The target is the probable transcription termination protein NusA from Halococcus morrhuae, possibly a single domain of it.

Target sequence: MRVTLSDTALRHIALFEDVTGASAVDCLVDDDRVCFLVATGEMSDAIGPDGTTVEQVEERLDKRVSLVENADTAELFVANALAPAVVHNVTISENASTVAYAEVDRADTGVAIGRDGETIETARRLAERQFDIDDIELA

The binder is an antibody Fv, numbered sequentially along each chain, with this starting sequence: VH: EVQLVQSGAEVKKPGSSVKVSCKASGYTFSRYNIGWVRQAPGQGLEWMGYIIPSLGQTNYAQKFQGRVTITADESTTTAYMELSGLTSDDTAVYYCAREYYASGFDYWGQGTTVTVSS VL: EIVLTQSPDFQSVTPKEKVTITCRASQRIGSFLHWYQQKPDQPPKLLIKYAWESISGVPSRFSGSGSGTDFTLTINGLEAEDAGTYYCQQNQENPYTFGPGTKVDIK

The two are predicted to dock like this:
């Protein structure tokens, strides 16, 4: 079942696709930042040479932009959402709730959390929307 | 070729309703929003709202909330705008126009003149 | 609601001269600003999308610039057929709003 996109998300996706030529399958829009879930295999187009294409998107939206590459499995999806942190393994536990346990390289725990927790929070929001995952725990 | 063809001019009495049609052709109807913009005589452009046909989702300017209904019929590729409780202030030309999610209104209907008089 | 203002209200311009029209938004709207031309008794026509992106079939003498709150439409080498009223429009957020228009006449 596909995710329902808000009016705001559709606007941001349309501009993103216009600038980059890449496709986005989801979009999280906040006051000062936007995250695009980029179609598998299209991250290079979205980023552009030396990051110039994604910088153009940032300029046009007047917001910070982050990109996550889509994946067909929950495990790979969670690993992608925590990039560039090195993720060794992801285990999905389905008990009273569904929790992804991501084994992150010890040196990369701060990277996986991100500034003000933005990376881990974005990963949690996308994982919930795309795979009904209730939480992500770093191990 | 993309075309938006609107229904003909109407003369209405205060308190009544008007329903303007907008027949779209030359493109995949569900891929574009249809917006409605009006223009009173000698005045500028005023956005009324739009519909996202694929979702059936509408958005209305607060000024028209409760008086306007925008609908779309995929099988006839026709959008409709109904405005109720008409007053003389609603005398205007009403346009439909398409857009691809905030990319600008790239094709417009010819306009429908609605005159509200007692 | 985002208010757009335009300047000037009116210009009478000799052919081949440059026309500059400004649009100012009451808050930042990124590049979600579009320009339209309206000739008498016709619907508006899209000239520029996303502040400065060209539209196929629109003459290259039309260009746009700006971001954030201050935007400019430039007609570089006005032609007689360019007489009309020019509107800016934002769709960063609902409600979409239009500027009040700038009328351009040929001298």
């Amino acid at each position: 079942m596909r995710v329902t996109l808000s009016d705001t998300a559709l606007r941001h996706i349309a501009l993103f696709e216009d600038v980059t030529g890449a496709s986005a399958v989801d979009c999280l829009v906040d006051d000062d930042r936007v995250c695009f879930l980029v179609a598998t295999g299209e991250m290079s187009d979205a980023i552009g040479p030396d990051g110039t294409t994604v910088e153009q998107v940032e300029e046009r939206l007047d917001k910070r932009v982050s990109l996550v590459e889509n994946a067909d499995t929950a495990e790979l999806f969670v690993a992608n959402a925590l990039a560039p942190a090195v993720v060794h393994n992801v285990t999905i536990s389905e008990n009273a709730s569904t929790v992804a346990y991501a084994e992150v390289d010890r040196a990369d725990t701060g990277v996986a959390i991100g500034r003000d927790g933005e990376t881990i929070e974005t990963a949690r929001r996308l994982a919930e929307r795309q795979f009904d995952i209730d939480d992500i725990e770093l191990a | 070729e993309v075309q938006l063809v609107q229904s003909g001019a109407e003369v209405k009495k205060p308190g009544s309703s008007v329903k303007v049609s907008c027949k779209a052709s030359g493109y995949t109807f569900s891929r574009y929003n249809i917006g409605w913009v009006r223009q009173a005589p000698g005045q500028g452009l005023e956005w009324m709202g739009y519909i996202i046909p694929s979702l059936g989702q509408t958005n209305y300017a607060q000024k028209f909330q409760g008086r306007v209904t925008i609908t779309a019929d995929e099988s006839t590729t026709t959008a409709y705008m109904e405005l109720s409780g008409l007053t003389s202030d609603d005398t205007a030309v009403y346009y439909c126009a398409r857009e691809y999610y905030a990319s600008g209104f790239d094709y417009w209907g010819q306009g429908t003149t609605v005159t509200v008089s007692s | 609601e985002i208010v757009l203002t335009q300047s000037p209200d009116f210009q009478s311009v000799t052919p081949k001269e440059k026309v500059t029209i400004t649009c100012r938004a009451s808050q930042r709207i990124g590049s979600f600003l579009h320009w339209y031309q309206q000739k008498p008794d016709q619907p508006p026509k899209l000239l520029i999308k996303y502040a400065w992106e060209s539209i196929s079939g629109v003459p290259s003498r039309f260009s746009g610039s700006g971001s954030g709150t201050d935007f400019t439409l430039t007609i570089n080498g006005l032609e007689a057929e360019d007489a009309g009223t020019y509107y800016c429009q934002q769709n960063q957020e609902n409600p979409y709003t239009f500027g009040p228009g700038t009328k351009v006449d040929i001298k």

The site spans a target helix carrying Asp7, Leu10, Arg11, His12, Ala14, Leu15 and Asp18, a second helical stretch with Arg60 and Leu61, and adjoining loops. Every structure here, and every gain, loss or lack of change, is computed rather than measured. Each step modifies the working design, the best variant so far, and is compared with it.

Step 1 changes light glutamate 53 to tyrosine. This CDR-L2 glutamate lies against target Arg60 and forms a salt bridge with it, while sitting near the like charge of target Asp18. Predicted binding is far weaker, and the starting design stays. The variant cannot be placed reliably on the target, but the salt bridge plausibly outweighs the nearby repulsion.

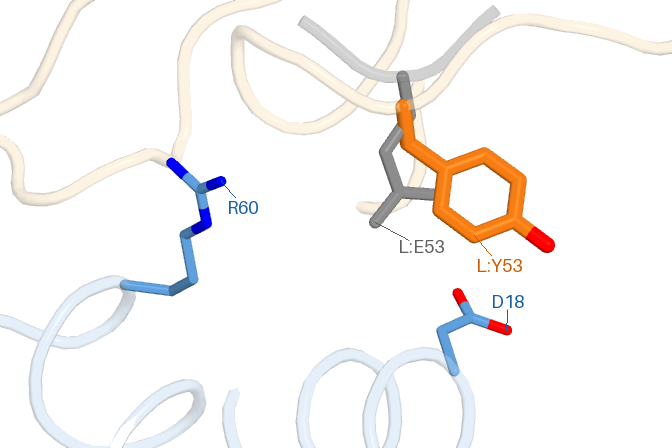
Light glutamate 53 to tyrosine beside target Asp18 and Arg60, with the old side chain gray, the new one orange and target residues blue. Dashes in these pictures mark polar contacts in a single prediction; a bond that most other predictions lack is treated as absent in the text.

Step 2 changes heavy alanine 102 to glycine in CDR-H3, where the alanine rests against target Arg11. The substitution is predicted to strengthen binding greatly and enters the working design. Glycine only grazes Arg11, while light Tyr96 now meets that arginine and light Phe32 reaches target His12. Heavy Asn59 loses its hydrogen bond to target Asp7, and light Lys49 and Tyr50 release target Asp18. Removing the methyl group may let the loops settle more comfortably around Arg11.

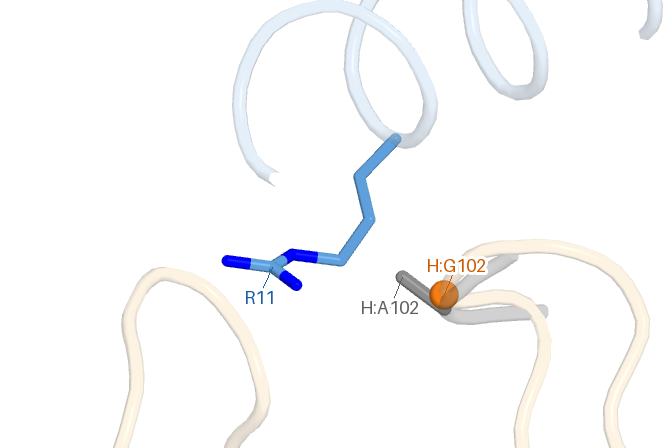
Heavy alanine 102 to glycine, with target Arg11.

Step 3 combines light tryptophan 52 to alanine with light asparagine 91 to arginine. The tryptophan lies against target Arg60, and the CDR-L3 asparagine hydrogen-bonds through its backbone to target Arg11. Predicted binding is much weaker, so neither is kept. No dependable bound arrangement emerges. Lost aromatic surface or a new positive charge near Arg11 could each be responsible.

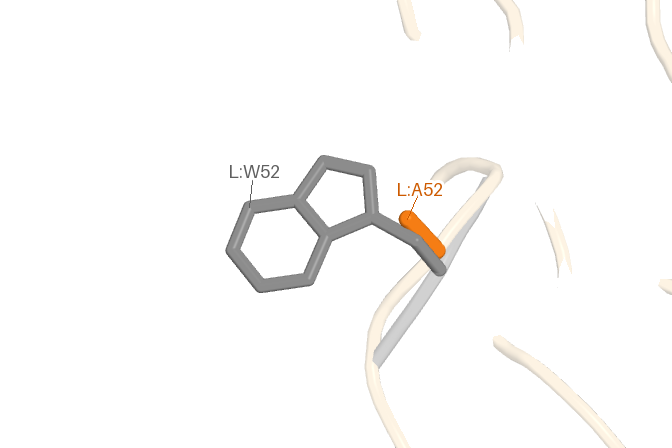
Light tryptophan 52 to alanine, with the old binder overlaid on the new pose and no target residue near enough to draw.

Step 4 changes light tyrosine 96 to aspartate, replacing a CDR-L3 ring that contacts target Arg11. Predicted binding is essentially unchanged, and tyrosine stays. The aspartate forms a salt bridge with Arg11, heavy-chain packing shifts around target Ser6, Asp7 and Arg11, and light Phe32 leaves target His12. Charge pairing may roughly repay the packing given up.

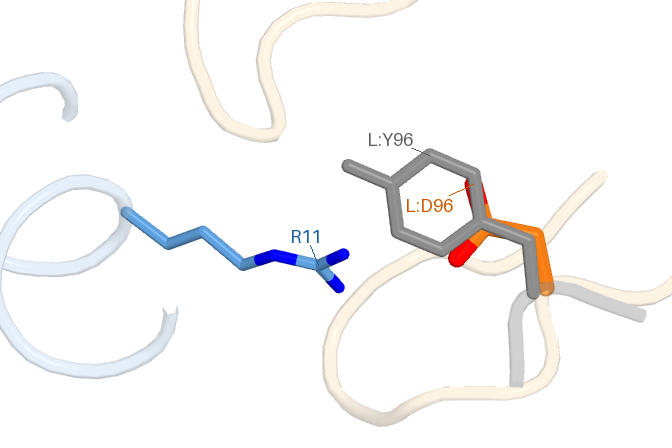
Light tyrosine 96 to aspartate, with target Arg11.

Step 5 pairs light asparagine 91 to serine with light asparagine 94 to threonine. Asn91 bonds through its backbone to target Arg11, and Asn94 hydrogen-bonds to target Asp7 and Arg11. The pair is predicted to strengthen binding and is carried forward. Ser91 keeps the backbone bond, Thr94 scarcely reaches Arg11, and light Lys49 and Tyr50 regain target Asp18, although light Phe32 loses target His12. A better-seated light chain may explain the gain, which cannot be assigned to either substitution alone.

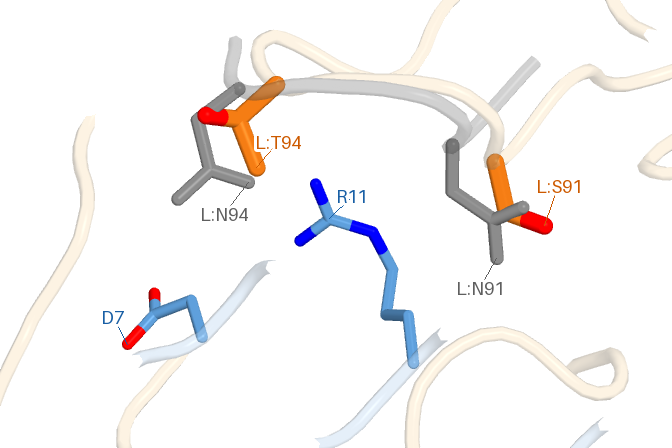
Light asparagine 91 to serine and asparagine 94 to threonine, with target Asp7 and Arg11.

Step 6 changes heavy glycine 102 to tyrosine and light threonine 94 to asparagine. Both old residues only brush target Arg11. Predicted binding is far weaker, and the working design stands. The modelled complex is too uncertain to give contacts. Since light Asn94 is accommodated in earlier designs, crowding by the ring at heavy 102 is the likelier cause.

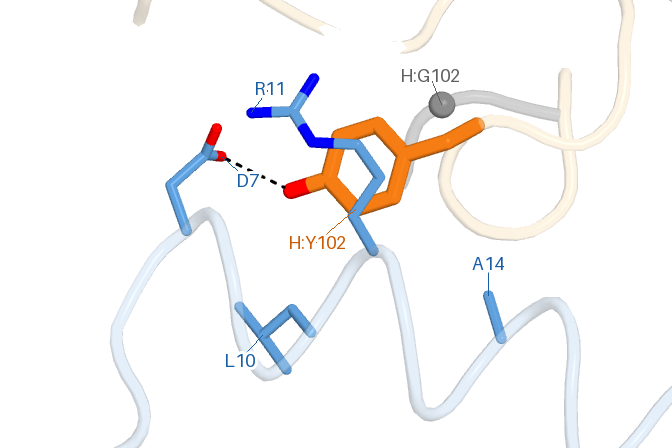
Heavy glycine 102 to tyrosine, with target Asp7, Leu10, Arg11 and Ala14.

Step 7 combines heavy tyrosine 101 to isoleucine with light glutamine 92 to alanine. The tyrosine touches target Leu10 and Arg11, and the glutamine's backbone bonds to Arg11. Predicted binding holds about level, and neither is adopted. Isoleucine keeps both contacts and adds target Asp7, while alanine preserves the backbone bond. Light Phe32 and Glu53 gain packing against target His12 and Arg60, respectively. The roles of both substituted positions seem to survive a change of side chain.

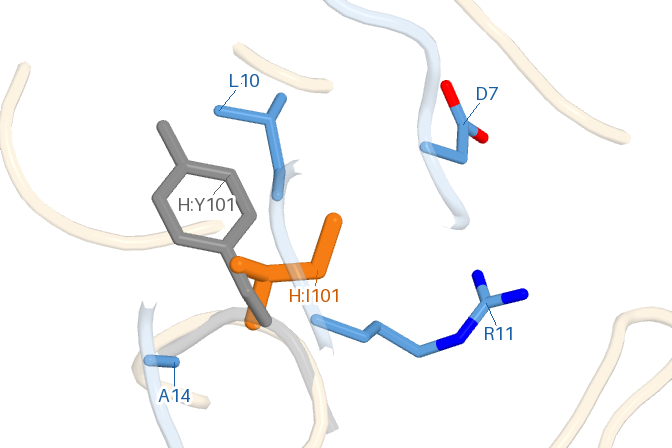
Heavy tyrosine 101 to isoleucine, with target Asp7, Leu10, Arg11 and Ala14.

Step 8 changes light glutamine 92 to phenylalanine and light glutamate 93 to tyrosine. Gln92 has its backbone bond to target Arg11, which Glu93 hardly contacts. There is little change in predicted binding, so both are set aside. Phe92 retains the bond and reaches target Leu61, Tyr93 remains peripheral, and light Glu53 gains packing against target Arg60. Extra aromatic surface here apparently adds little.

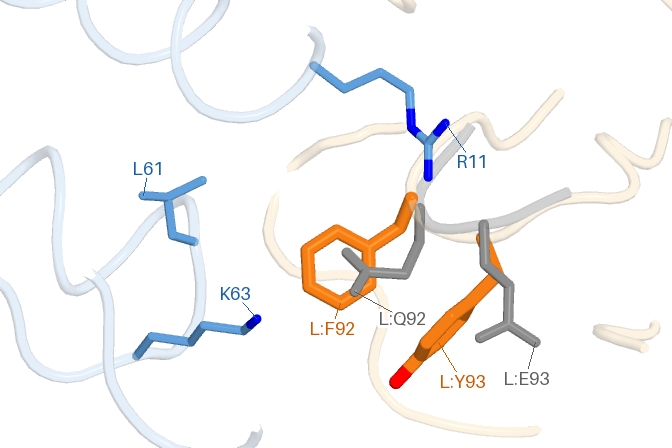
Light glutamine 92 to phenylalanine and glutamate 93 to tyrosine, with target Arg11, Leu61 and Lys63.

Step 9 pairs light phenylalanine 32 to tyrosine with light tyrosine 50 to tryptophan. Phe32, in CDR-L1, contacts target Arg11, Leu15 and Leu61, while Tyr50, in CDR-L2, covers target Leu15 and Asp18. The pair is predicted to weaken binding slightly and is dropped. Tyr32 adds hydrogen bonds to target His12 and the Arg11 backbone, and Trp50 adds contact with target Ala14 and a backbone bond to target Arg60. However, light Lys49 and Glu53 lose their salt bridges, suggesting that the larger side chains fit at their neighbors' expense.

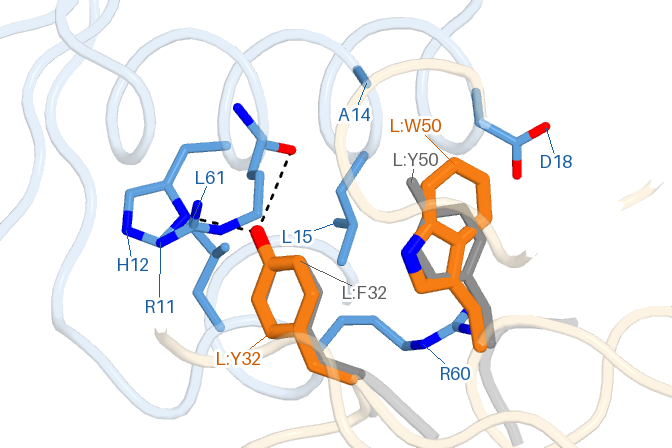
Light phenylalanine 32 to tyrosine and tyrosine 50 to tryptophan, with target residues including Arg11, His12, Leu15, Asp18 and Arg60.

Step 10 changes heavy glycine 102 to asparagine and light threonine 94 to asparagine, replacing two residues in marginal contact with target Arg11. Predicted binding is much weaker, and neither is retained. The binder has no trustworthy placement. As in step 6, limited room at heavy 102 is a reasonable inference, though both variants also carry light Asn94.

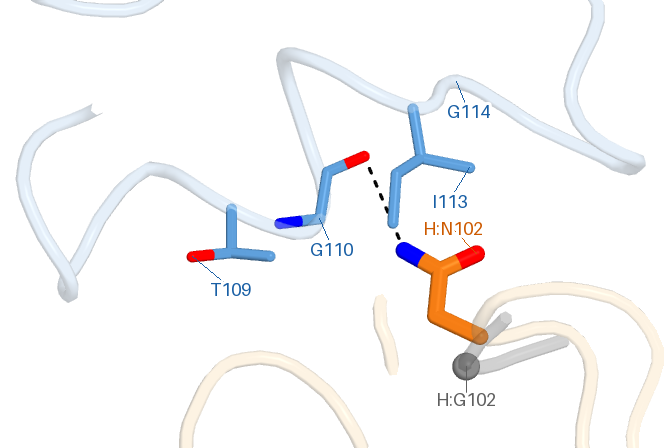
Heavy glycine 102 to asparagine, with the old binder overlaid on the new pose and target Thr109, Gly110, Ile113 and Gly114 drawn.

Step 11 combines heavy glutamine 57 to arginine with light glutamine 92 to tyrosine. Heavy Gln57, in CDR-H2, just skims target Asp7, and light Gln92 bonds through its backbone to target Arg11. Predicted binding is slightly stronger, and both join the working design. Arg57 forms a salt bridge with Asp7 and a hydrogen bond to the backbone of target Leu5. Tyr92 keeps the backbone bond, and light Phe32 regains target His12. The new charge pair may help, but the substitutions' contributions are not separated.

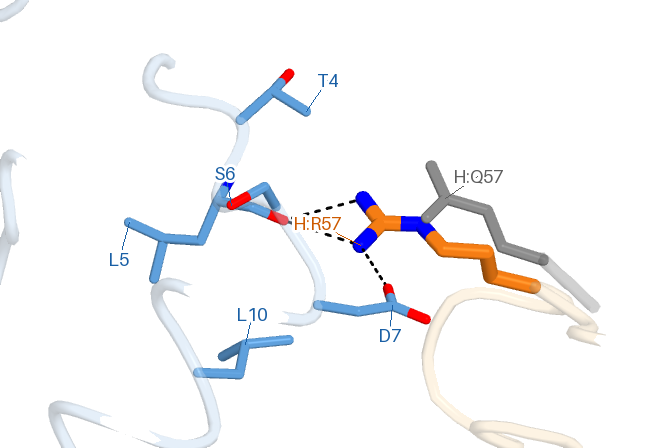
Heavy glutamine 57 to arginine, with target Thr4, Leu5, Ser6, Asp7 and Leu10.

Step 12 changes light tryptophan 52 to methionine and light tyrosine 96 to glutamine. These rings rest against target Arg60 and Arg11, respectively. Predicted binding is about the same, and both rings stay. Methionine maintains the Arg60 contact, perhaps because a long nonpolar side chain suffices. Gln96 makes no lasting contact and heavy Tyr50 loses its hydrogen bond to Arg11; the contacts do not explain why this costs so little.

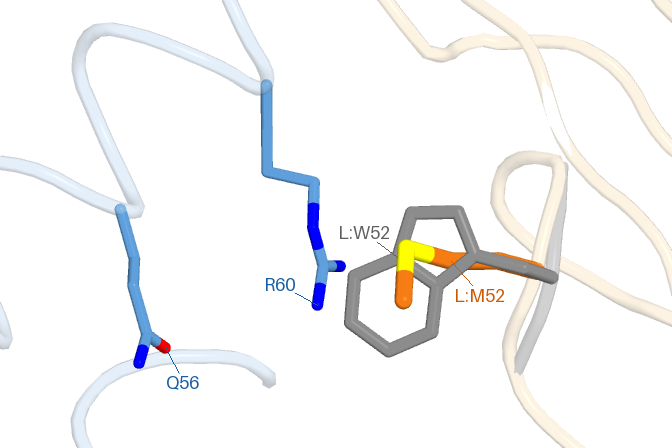
Light tryptophan 52 to methionine, with target Gln56 and Arg60.

Step 13 changes heavy arginine 57 to asparagine, replacing the partner of target Asp7 and the target Leu5 backbone. Predicted binding hardly moves, and arginine remains. Asparagine only grazes Asp7, light Phe32 leaves target His12, and light Glu53 loses its salt bridge, while heavy Tyr101 gains contact with target Arg11. The arginine's bonds thus appear dispensable, which cautions against crediting them for step 11.

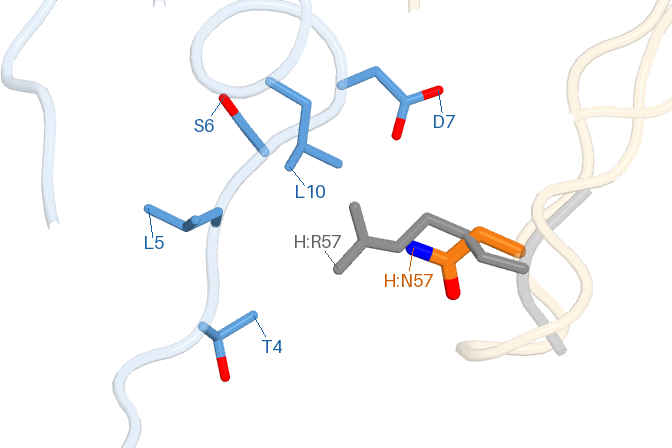
Heavy arginine 57 to asparagine, with target Thr4, Leu5, Ser6, Asp7 and Leu10.

Step 14 pairs light phenylalanine 32 to glutamate with light tyrosine 92 to glutamine. Phe32 nestles among target Arg11, His12, Leu15 and Leu61, and the Tyr92 backbone bonds to Arg11. The pair is predicted to weaken binding slightly and is not kept. Glu32 touches only Leu15, Gln92 preserves the backbone bond, and heavy Tyr50 loses its bond to Arg11. A carboxylate probably suits this leucine-lined patch less well than a ring, although the change at light 92 may contribute.

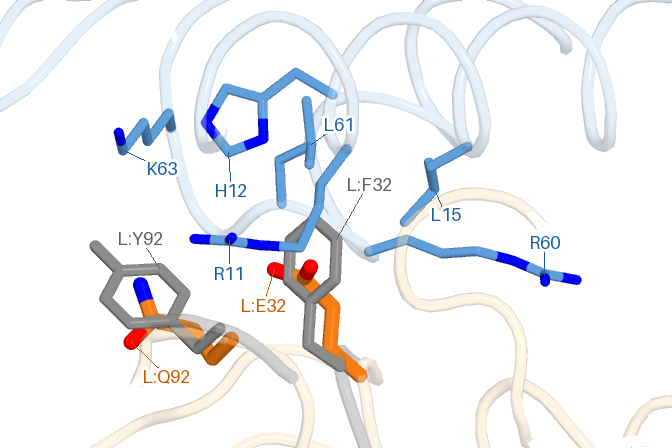
Light phenylalanine 32 to glutamate and tyrosine 92 to glutamine, with target residues including Arg11, His12, Leu15 and Leu61.

The best design overall is that of step 11, carrying heavy Arg57 and Gly102 with light Ser91, Tyr92 and Thr94. Its interface is confidently modelled, and its predicted binding is far stronger than the starting design's.

Final sequence: VH: EVQLVQSGAEVKKPGSSVKVSCKASGYTFSRYNIGWVRQAPGQGLEWMGYIIPSLGRTNYAQKFQGRVTITADESTTTAYMELSGLTSDDTAVYYCAREYYGSGFDYWGQGTTVTVSS VL: EIVLTQSPDFQSVTPKEKVTITCRASQRIGSFLHWYQQKPDQPPKLLIKYAWESISGVPSRFSGSGSGTDFTLTINGLEAEDAGTYYCQQSYETPYTFGPGTKVDIK

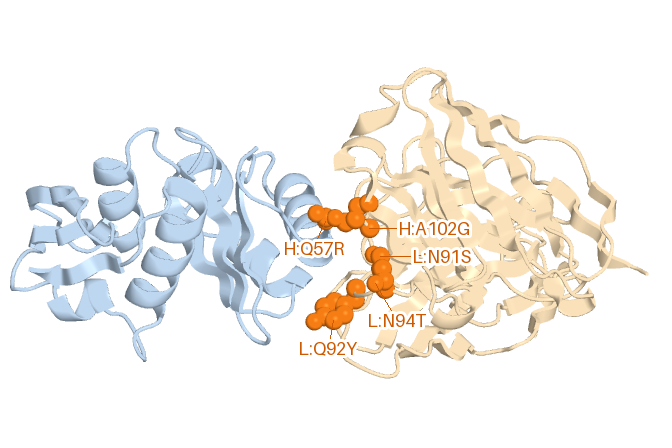
The whole final complex, with the target pale blue, the binder pale orange and side chains that differ from the start as orange spheres.

The predictions favor a binder that surrounds target Arg11 without crowding it. Glycine at heavy 102 is the clearest preference. Around it, heavy Tyr50 hydrogen-bonds to target Asp7 and Arg11, heavy Tyr100 and Tyr101 cover target Ala14 and Leu10, and light 91 and 92 hold Arg11 through their backbones. Light Ser91 and Thr94 are favored as a pair, whereas heavy 57 and 101 and light 92, 93 and 96 tolerate alternatives.

Across the rest of the site, the predictions favor light Phe32 and Tyr50 over target Leu15, a sizeable nonpolar side chain at light 52, and glutamate at light 53 beside target Arg60. Light Arg28 and Lys49 supply positive partners for target Asp62 and Asp18. The predictions argue against tyrosine at light 53 and, on the less certain evidence of paired substitutions, against bulk at heavy 102, arginine at light 91, alanine at light 52, glutamate at light 32, and larger aromatics at light 32 and 50.